The target was peptidase M4 from Gammaproteobacteria.

Target sequence (possibly a single domain of the protein): MAHESEKDLSSQVLDWVAQGRVLPLDSLLQRYQGRLDGRLLDLEVEQEGDRIIYELEILRQNGQVIEIKLDAATGEWLTDEGH

Starting nanobody, numbered sequentially rather than by an antibody scheme: QVQLVESGGGLVQAGGSLRLSCAASGRTFSILNMGWFRQAQGKEREFVATITLYSGDTYYTNSVKGRFTISRDDATNTVYLQMNSLKPEDTAIYYCAASTTFYNPDDFDPDDYAYWGQGTQVTVSS

This is the structural model for those sequences.
């Protein structure tokens, strides 16, 4: 089976939550439930300098797949295309 | 995708305790909630307890509050259900379940859980 970095990233995200470096992913998604619905298909984490970014692929209830980016420490929705 | 494996069921006397475990493997990064449902003979599956995996918030059905505790072990992708003060009415097959949906964090509907274990029997005798 091909090596999948997502497994390592999930453990890293949980460690960062425990350290207070990022906000819990489920809490951030809950914050946006009035604008965002669906199922989480994929999670990637980017580090840009001292910034940690959640990069999410989401299947909306309408069947559309979108990609969004959230600042993991603040929860700010970073403005990218996501229809 | 995601595989869930339960363990820890068995036969116990009323007033006793059991600890159920559920280990998740596969593409676990997409799981947002894990929890426990149970099904007694002749009844529909009912919600028991759930935990949000990143934030750690817990929810319980009323009949188990104060007796059951759901928890997680981040290092092993394992969720536990500590069941204390067991009653014959707790006799059921207990199922671990996992959800990737995020628009309802207090989701108690089994239809919103995409992944299920095979179940583990808990029998509480008088």
């Amino acid at each position: 089976m091909a090596h999948e970095s997502e497994k390592d990233l999930s453990s890293q995200v949980l460690d960062w939550v425990a350290q207070g470096r990022v906000l819990p992913l489920d809490s951030l998604l809950q914050r946006y439930q009035g604008r965002l619905d669906g199922r989480l298909l994929d999670l990637e984490v980017e580090q840009e300098g001292d910034r940690i970014i959640y990069e999410l692929e989401i299947l909306r209830q309408n069947g559309q797949v979108i990609e969004i980016k959230l600042d993991a420490a603040t929860g700010e929705w970073l403005t990218d295309e996501g229809h | 995708q995601v595989q869930l494996v339960e363990s820890g069921g068995g036969l116990v006397q009323a007033g006793g305790s059991l600890r159920l475990s559920c280990a998740a493997s596969g593409r676990t990064f997409s799981i947002l909630n894990m929890g426990w449902f149970r099904q007694a003979q002749g009844k529909e599956r009912e919600f028991v307890a759930t935990i949000t995996l990143y934030s750690g918030d817990t929810y319980y059905t009323n009949s188990v509050k104060g007796r059951f505790t759901i928890s997680r072990d981040d290092a092993t992708n394992t969720v536990y259900l500590q069941m204390n003060s067991l009653k014959p009415e707790d006799t059921a097959i207990y199922y671990c379940a996992a959800s990737t949906t995020f628009y309802n964090p207090d989701d108690f509907d089994p239809d919103d859980y995409a992944y299920w274990g095979q179940g583990t029997q808990v029998t509480v005798s008088s």

All structures and binding outcomes described here were computational predictions, not measurements.

## Round 1: R27I

Carrying R27I, the binder was predicted to interact more weakly with the target than the starting design, which remained the parent sequence. In CDR1, R27 had only grazed target L41 and D42, and isoleucine made no lasting contact. Binder T28 gained packing against target E6. These small differences did not explain the decline.

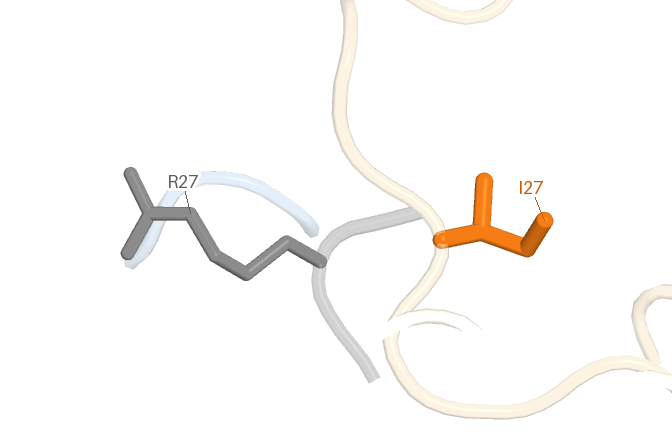
R27I, with the old binder laid onto the new pose, the old side chain in gray and the new in orange; target residues, blue in close-ups, were too distant to be drawn. Each close-up shows one of several predicted models, with close polar atoms joined by dashes; a bond that most other predictions lack is treated as absent in the text.

## Round 2: S30F

When S30F was introduced, the computed verdict was impaired binding, and the replacement was dropped. In CDR1, S30 had lightly touched target L40, whereas phenylalanine packed against target L41. The added hydrophobic contact brought no net benefit, perhaps because this position accommodated a small side chain more easily.

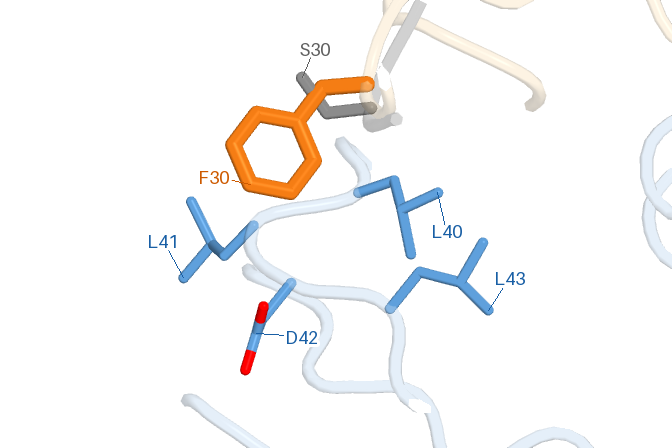
S30F beside target L40, L41, D42 and L43.

## Round 3: F102I/A114D

In the F102I/A114D variant, the modelled interaction was favoured, and both CDR3 replacements entered the parent sequence. Like phenylalanine, I102 packed against target L29, G38, R39 and I58 and shared a backbone hydrogen bond with G38, but it did not reach L36 or D37. Where A114 had made no stable contact, the negatively charged D114 formed a salt bridge with target R39 and packed against it.

Binder T101 lost its contact with target R39, while binder N77 gained a hydrogen bond to target S10 and binder Y103 met target Q30. Because the replacements arrived together, neither could be credited alone.

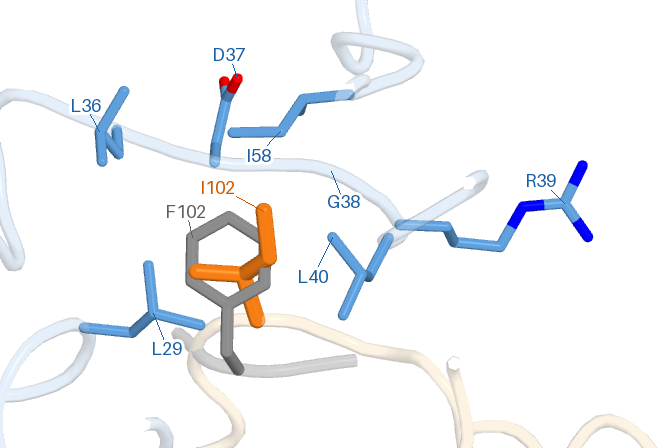
F102I among target L29, L36, D37, G38, R39, L40 and I58.

## Round 4: F29L

The predicted result of F29L was improved binding, and it was carried forward. In CDR1, F29 had rested against target D42 and L43. Leucine kept the L43 contact and exchanged D42 for L9 and S10 on a target helix, suggesting that an aliphatic side chain fitted better between the two target leucines.

Binder Y54 shifted from target S10 and L14 to L43, and binder N77 lost its hydrogen bond to target S10. Framework residues R72 and A75 gained packing against target L14 and S10, respectively.

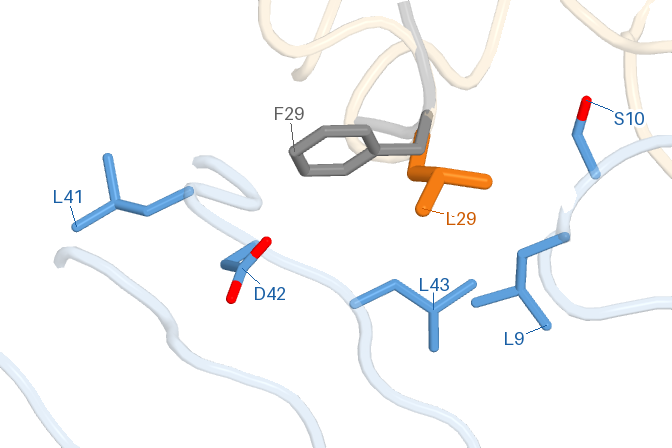
F29L with target L9, S10, L41, D42 and L43.

## Round 5: S30F

Carrying S30F on the updated parent sequence, the binder formed a far weaker predicted interaction. Serine now packed against target L40 and L41, and phenylalanine extended this to D42. However, the contacts just gained by binder Y54, R72 and A75 were all lost, suggesting that the ring disturbed how the nanobody sat on the target. S30 was retained.

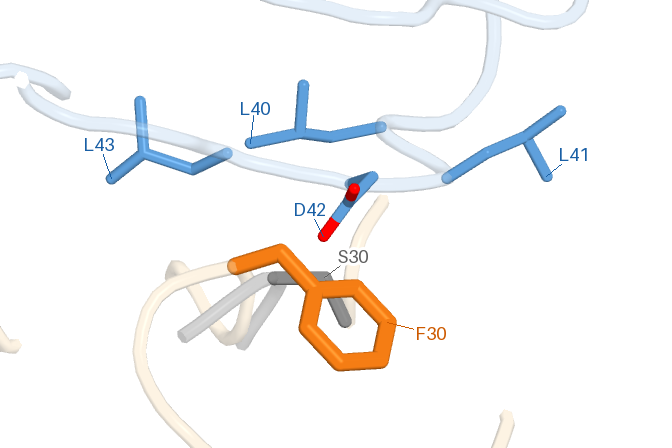
S30F next to target L40, L41, D42 and L43.

## Round 6: S55I

With S55I introduced, the prediction was severely impaired binding. In CDR2, S55 had packed against target P24 and made two hydrogen bonds to target D26, one involving the backbone. Isoleucine kept that bond and packed against target P24, D26 and S27, but had no hydroxyl for the other. Wider packing apparently could not replace a polar partner for the aspartate, and serine stayed.

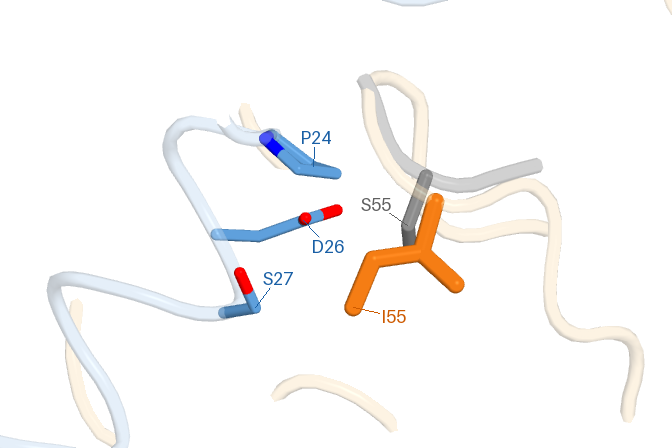
S55I with target P24, D26 and S27.

## Round 7: S55G

Under the S55G replacement, the computed interaction was disfavoured, and the parent sequence was kept. Glycine preserved only the backbone hydrogen bond to target D26, losing the second bond and the packing against target P24. A new hydrogen bond from binder T52 to target D26 did not compensate. Together with S55I, this pointed to a role for the serine hydroxyl.

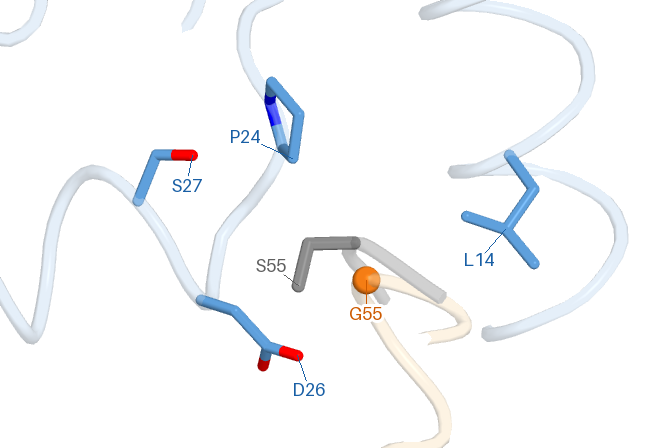
S55G with target L14, P24, D26 and S27.

## Round 8: Y54F

The outcome for Y54F was poorer predicted binding, so tyrosine was retained in CDR2. Both rings packed against target V13, P24, L25 and L43, and both residues made a backbone hydrogen bond to target D26. Local contacts therefore did not explain the cost of removing the hydroxyl. Farther away, binder A75 and T76 lost packing against target S10, as did binder I102 against target R39, while binder D74 met target L14.

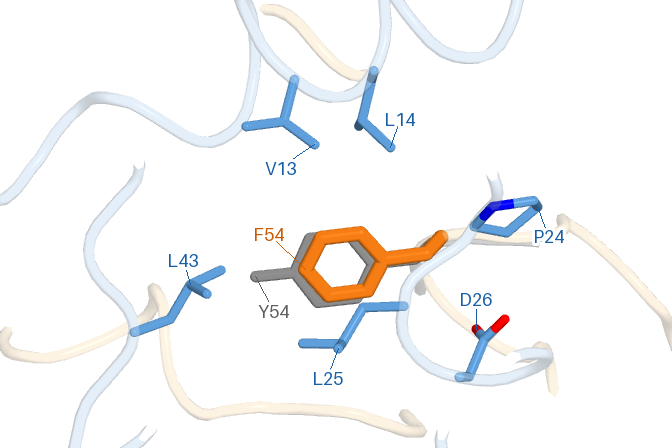
Y54F among target V13, L14, P24, L25, D26 and L43.

## Round 9: R27D/S55R

Carrying R27D/S55R, the binder was expected to interact far more weakly than the parent sequence, and the pair was discarded. Binder R27 had hydrogen-bonded to the backbone of target L41, and binder S55 to target D26. The variant could not be placed reliably on the target, so its contacts were unknown and the loss could not be assigned to either replacement.

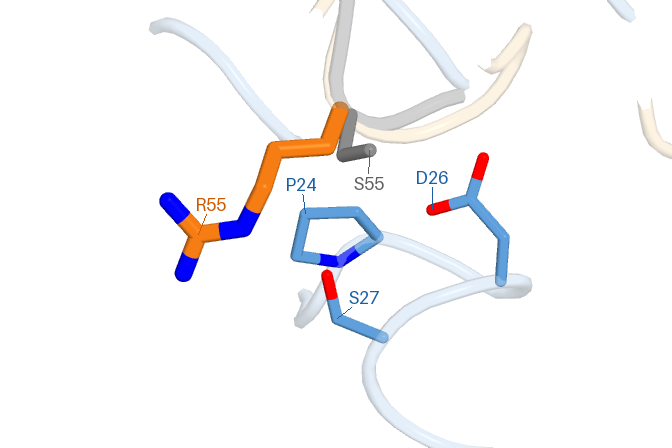
S55R, with the variant laid onto the earlier design's pose, near target P24, D26 and S27.

## Round 10: S30R/T52N

When S30R/T52N was introduced, the modelled verdict was a large impairment, and neither replacement was kept. R30 retained serine's packing against target L40 and L41 and added hydrogen bonds to their backbone. In CDR2, N52 lost the marginal contact of T52 with target D26. Binder L32 also parted from target L25, and binder Y54 from target V13 and P24. This lost packing may have outweighed the new bonds, although the two replacements were not separated.

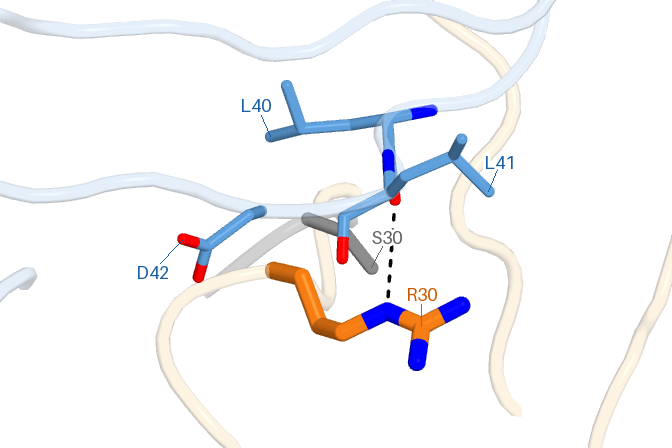
S30R beside target L40, L41 and D42.

## Round 11: Y54G

In the Y54G variant, the predicted interaction was strongly disfavoured. Tyrosine had spanned target V13, P24, L25 and L43, whereas glycine only brushed P24 and D26. Framework packing by R72 against target L14, and by A75 and T76 against target S10, also disappeared. Removing the ring probably left a hydrophobic patch uncovered, and Y54 was kept.

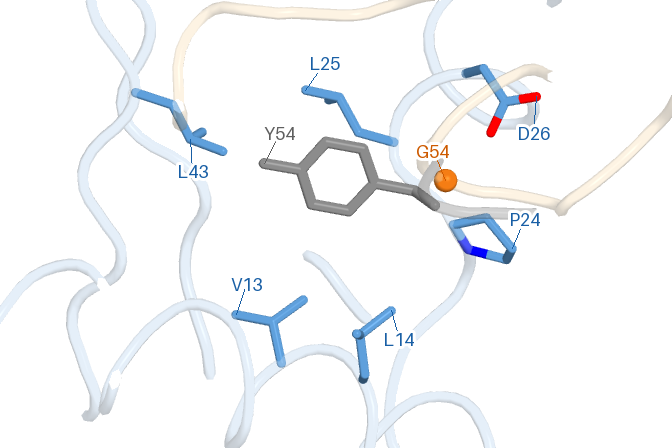
Y54G with target V13, L14, P24, L25, D26 and L43.

## Round 12: Y54V

The computed result of Y54V was much poorer binding, leaving the parent sequence unchanged. No reliable binding geometry emerged, so valine's contacts could not be described. Across the three replacements at this position, phenylalanine cost less than glycine or valine, suggesting that the reach of an aromatic ring mattered more than the hydroxyl.

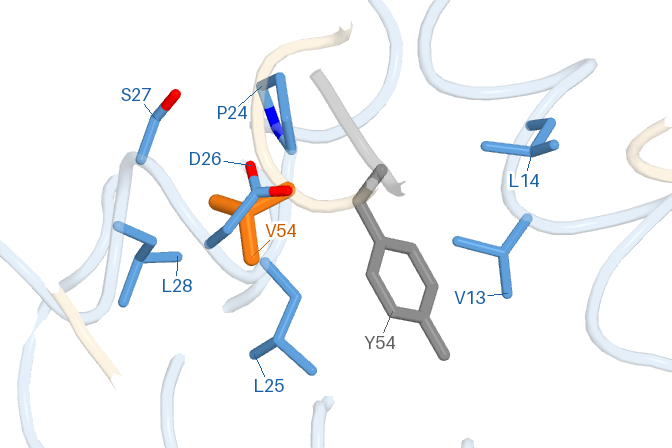
Y54V, with the variant laid onto the earlier design's pose, near target V13, L14 and P24 through L28.

## Round 13: Y103G

Carrying Y103G, the binder formed a stronger predicted interaction, and this variant became the parent sequence. In CDR3, Y103 had packed against target Q30, Q33 and D37. Glycine instead made a backbone hydrogen bond to target Q33, and binder L29 gained one to target E6. This polar surface may have offered little to an aromatic ring, while glycine's flexibility could have let the loop backbone approach it.

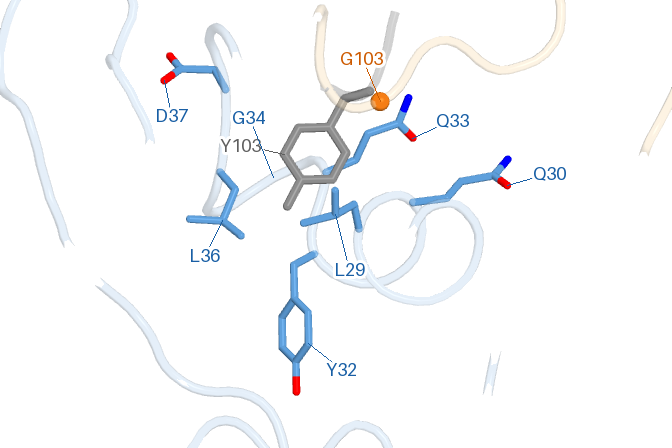
Y103G with nearby target residues, including Q30, Y32, Q33 and D37.

## Round 14: I102L

With I102L introduced, the prediction was greatly impaired binding, and isoleucine stayed. Leucine reproduced every contact of I102 and added target L40, so the immediate contacts did not account for the loss. Elsewhere, binder Y54 traded packing against target L43 for D26, binder D74 lost a backbone hydrogen bond to target S11, and binder A75 left target S10. The different branching may have shifted the binder as a whole.

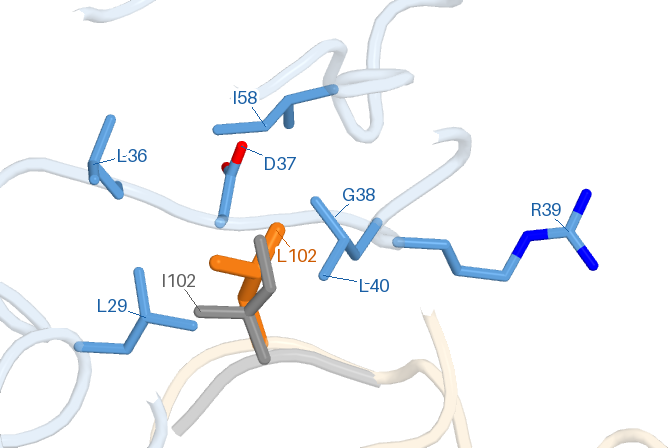
I102L among target L29, L36, D37, G38, R39, L40 and I58.

## Round 15: T52I

Under the T52I replacement, the modelled interaction was heavily disfavoured, and threonine was retained. T52 had scarcely reached target D26, whereas isoleucine packed against it. Binder L53 lost its backbone hydrogen bond to that aspartate, and binder D57 came close to it, bringing two negative charges together. Binder L29 also lost its hydrogen bond to target E6 and its packing against target L43. These costs probably exceeded any gain from new packing of binder I102 against target L36 and L40.

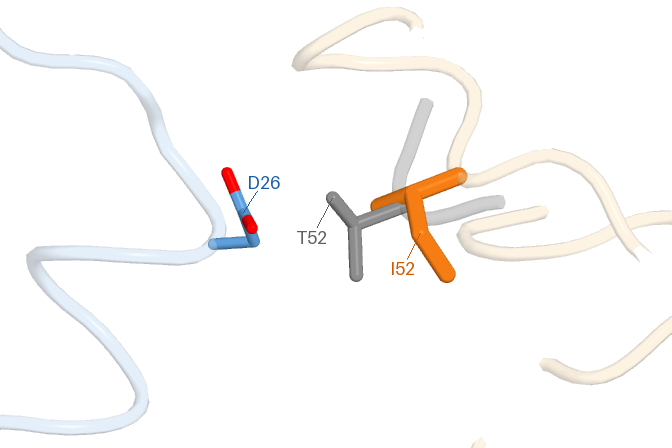
T52I beside target D26.

## Round 16: L53I

The outcome for L53I was poorer computed binding, and it was not adopted. Either residue at this CDR2 position made a backbone hydrogen bond to target D26, leaving no local explanation. Binder L29 lost its contacts with target E6, and binder Y54 its packing against target L43, although binder N77 gained a hydrogen bond to target S10. The effect may thus have been indirect.

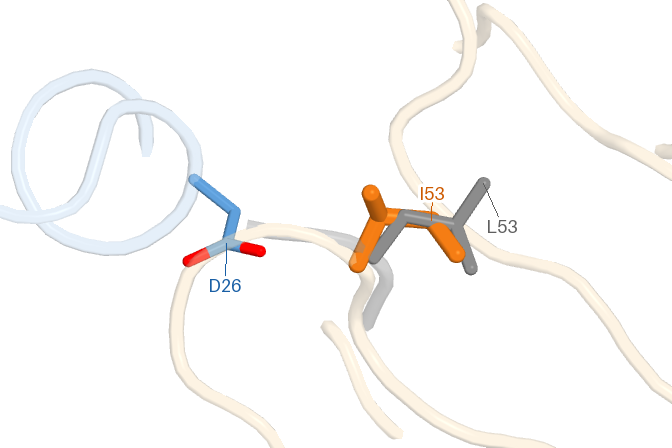
L53I beside target D26.

## Round 17: L32I/Y115L

Carrying L32I/Y115L, the binder was predicted to interact far more weakly than the parent sequence, which was kept. No dependable model of the complex was obtained. In CDR1, L32 had packed against target L25, L29 and L40, whereas Y115 in CDR3 had made no persistent target contact. Disruption of the leucine cluster was plausible, but an effect of Y115L on the nanobody's own structure could not be excluded.

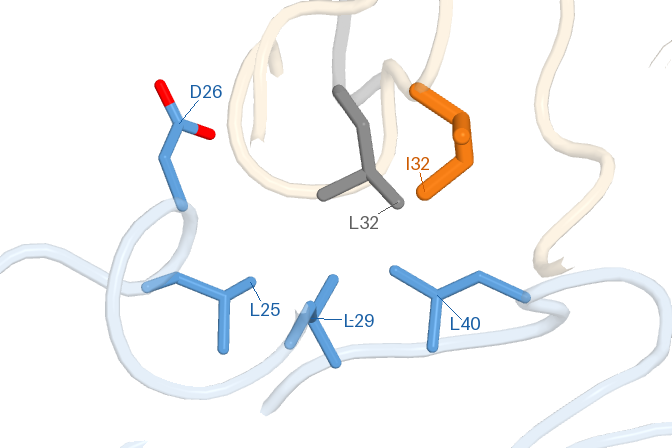
L32I with target L25, D26, L29 and L40.

## Round 18: L53R/N104M

When L53R/N104M was introduced, the computed verdict was a severe impairment, and the pair was set aside. Binder L53 had supplied a backbone hydrogen bond to target D26, while N104 in CDR3 had no stable partner on the target. The variant's position on the target was too uncertain to reveal new contacts or which replacement was responsible.

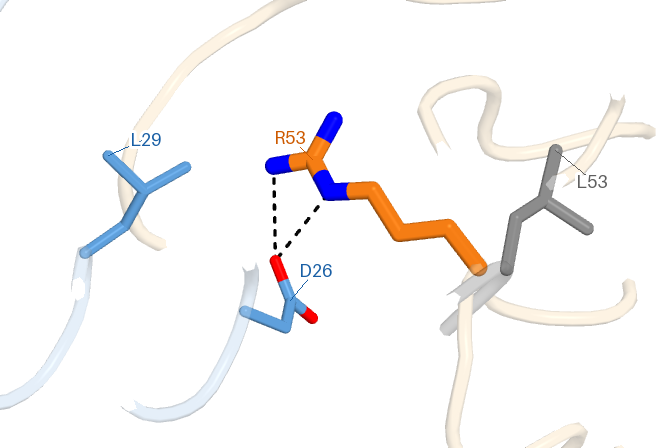
L53R with target D26 and L29.

## Round 19: D114L

In the D114L variant, the predicted interaction was essentially unaffected, and D114 remained in the parent sequence. Aspartate had packed against target R39 and formed a salt bridge with it, whereas leucine only skimmed it. Binder I102 also lost its packing against that arginine. The salt bridge therefore appeared dispensable in this background, which hinted, without proving it, that F102I had contributed more in round 3.

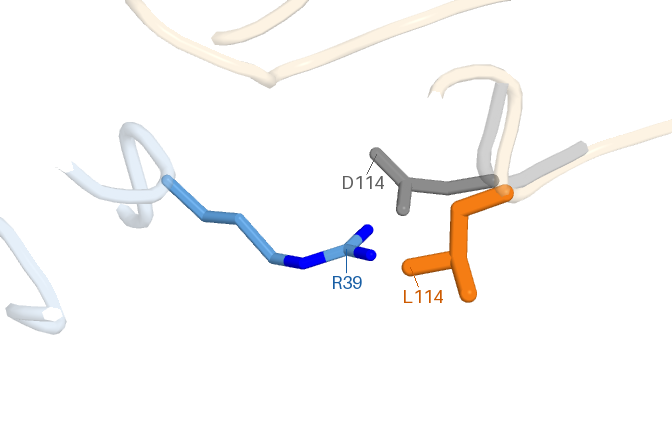
D114L beside target R39.

## Final design and target preferences

The best design combined F29L/F102I/Y103G/A114D. It was predicted to bind far better than the starting nanobody, and its interface was modelled with confidence.

Final sequence: QVQLVESGGGLVQAGGSLRLSCAASGRTLSILNMGWFRQAQGKEREFVATITLYSGDTYYTNSVKGRFTISRDDATNTVYLQMNSLKPEDTAIYYCAASTTIGNPDDFDPDDYDYWGQGTQVTVSS

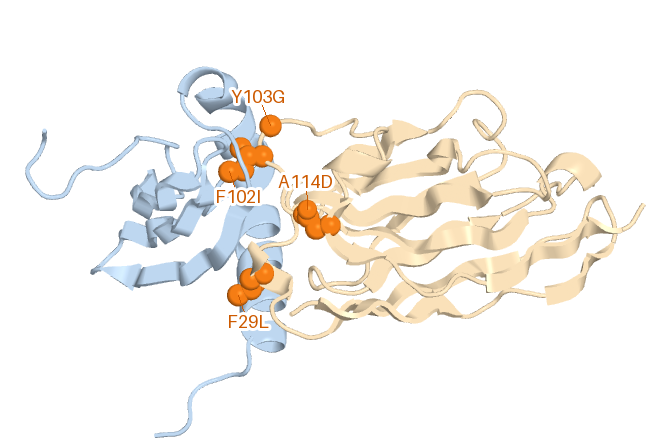
The whole final complex, with the target in pale blue, the binder in pale orange and the side chains that differ from the start as orange spheres.

The predictions favoured hydrophobic side chains of specific shape at four binder positions. Leucine at 29 lay against target E6, L9, S10 and L43. Leucine at 32, varied only as part of a pair, met target L25, L29 and L40. Position 54 called for an aromatic ring, preferably tyrosine, over target V13, P24, L25 and L43. At 102, isoleucine was strongly preferred to leucine against target L29, D37 to R39 and I58.

Around these residues, the favoured polar contacts largely involved the backbone: binder T100 and I102 bonded to target L40 and G38, and binder residues 53 to 55 to target D26. Small side chains fared best at binder 30 and 55 (serine) and at 103 (glycine). Framework residues R72 and D74 to N77 added contacts along the target helix bearing K7, S10, S11 and L14, while binder position 114 accepted either aspartate or leucine.

The predictions argued against bulk at binder position 30, loss of the ring at 54 or the hydroxyl at 55, and isoleucine at 52, 53 or 55 beside target D26. Neither variant lacking binder R27 was favoured. Extra local contacts were a poor guide to predicted binding when they came at the expense of contacts elsewhere in the interface.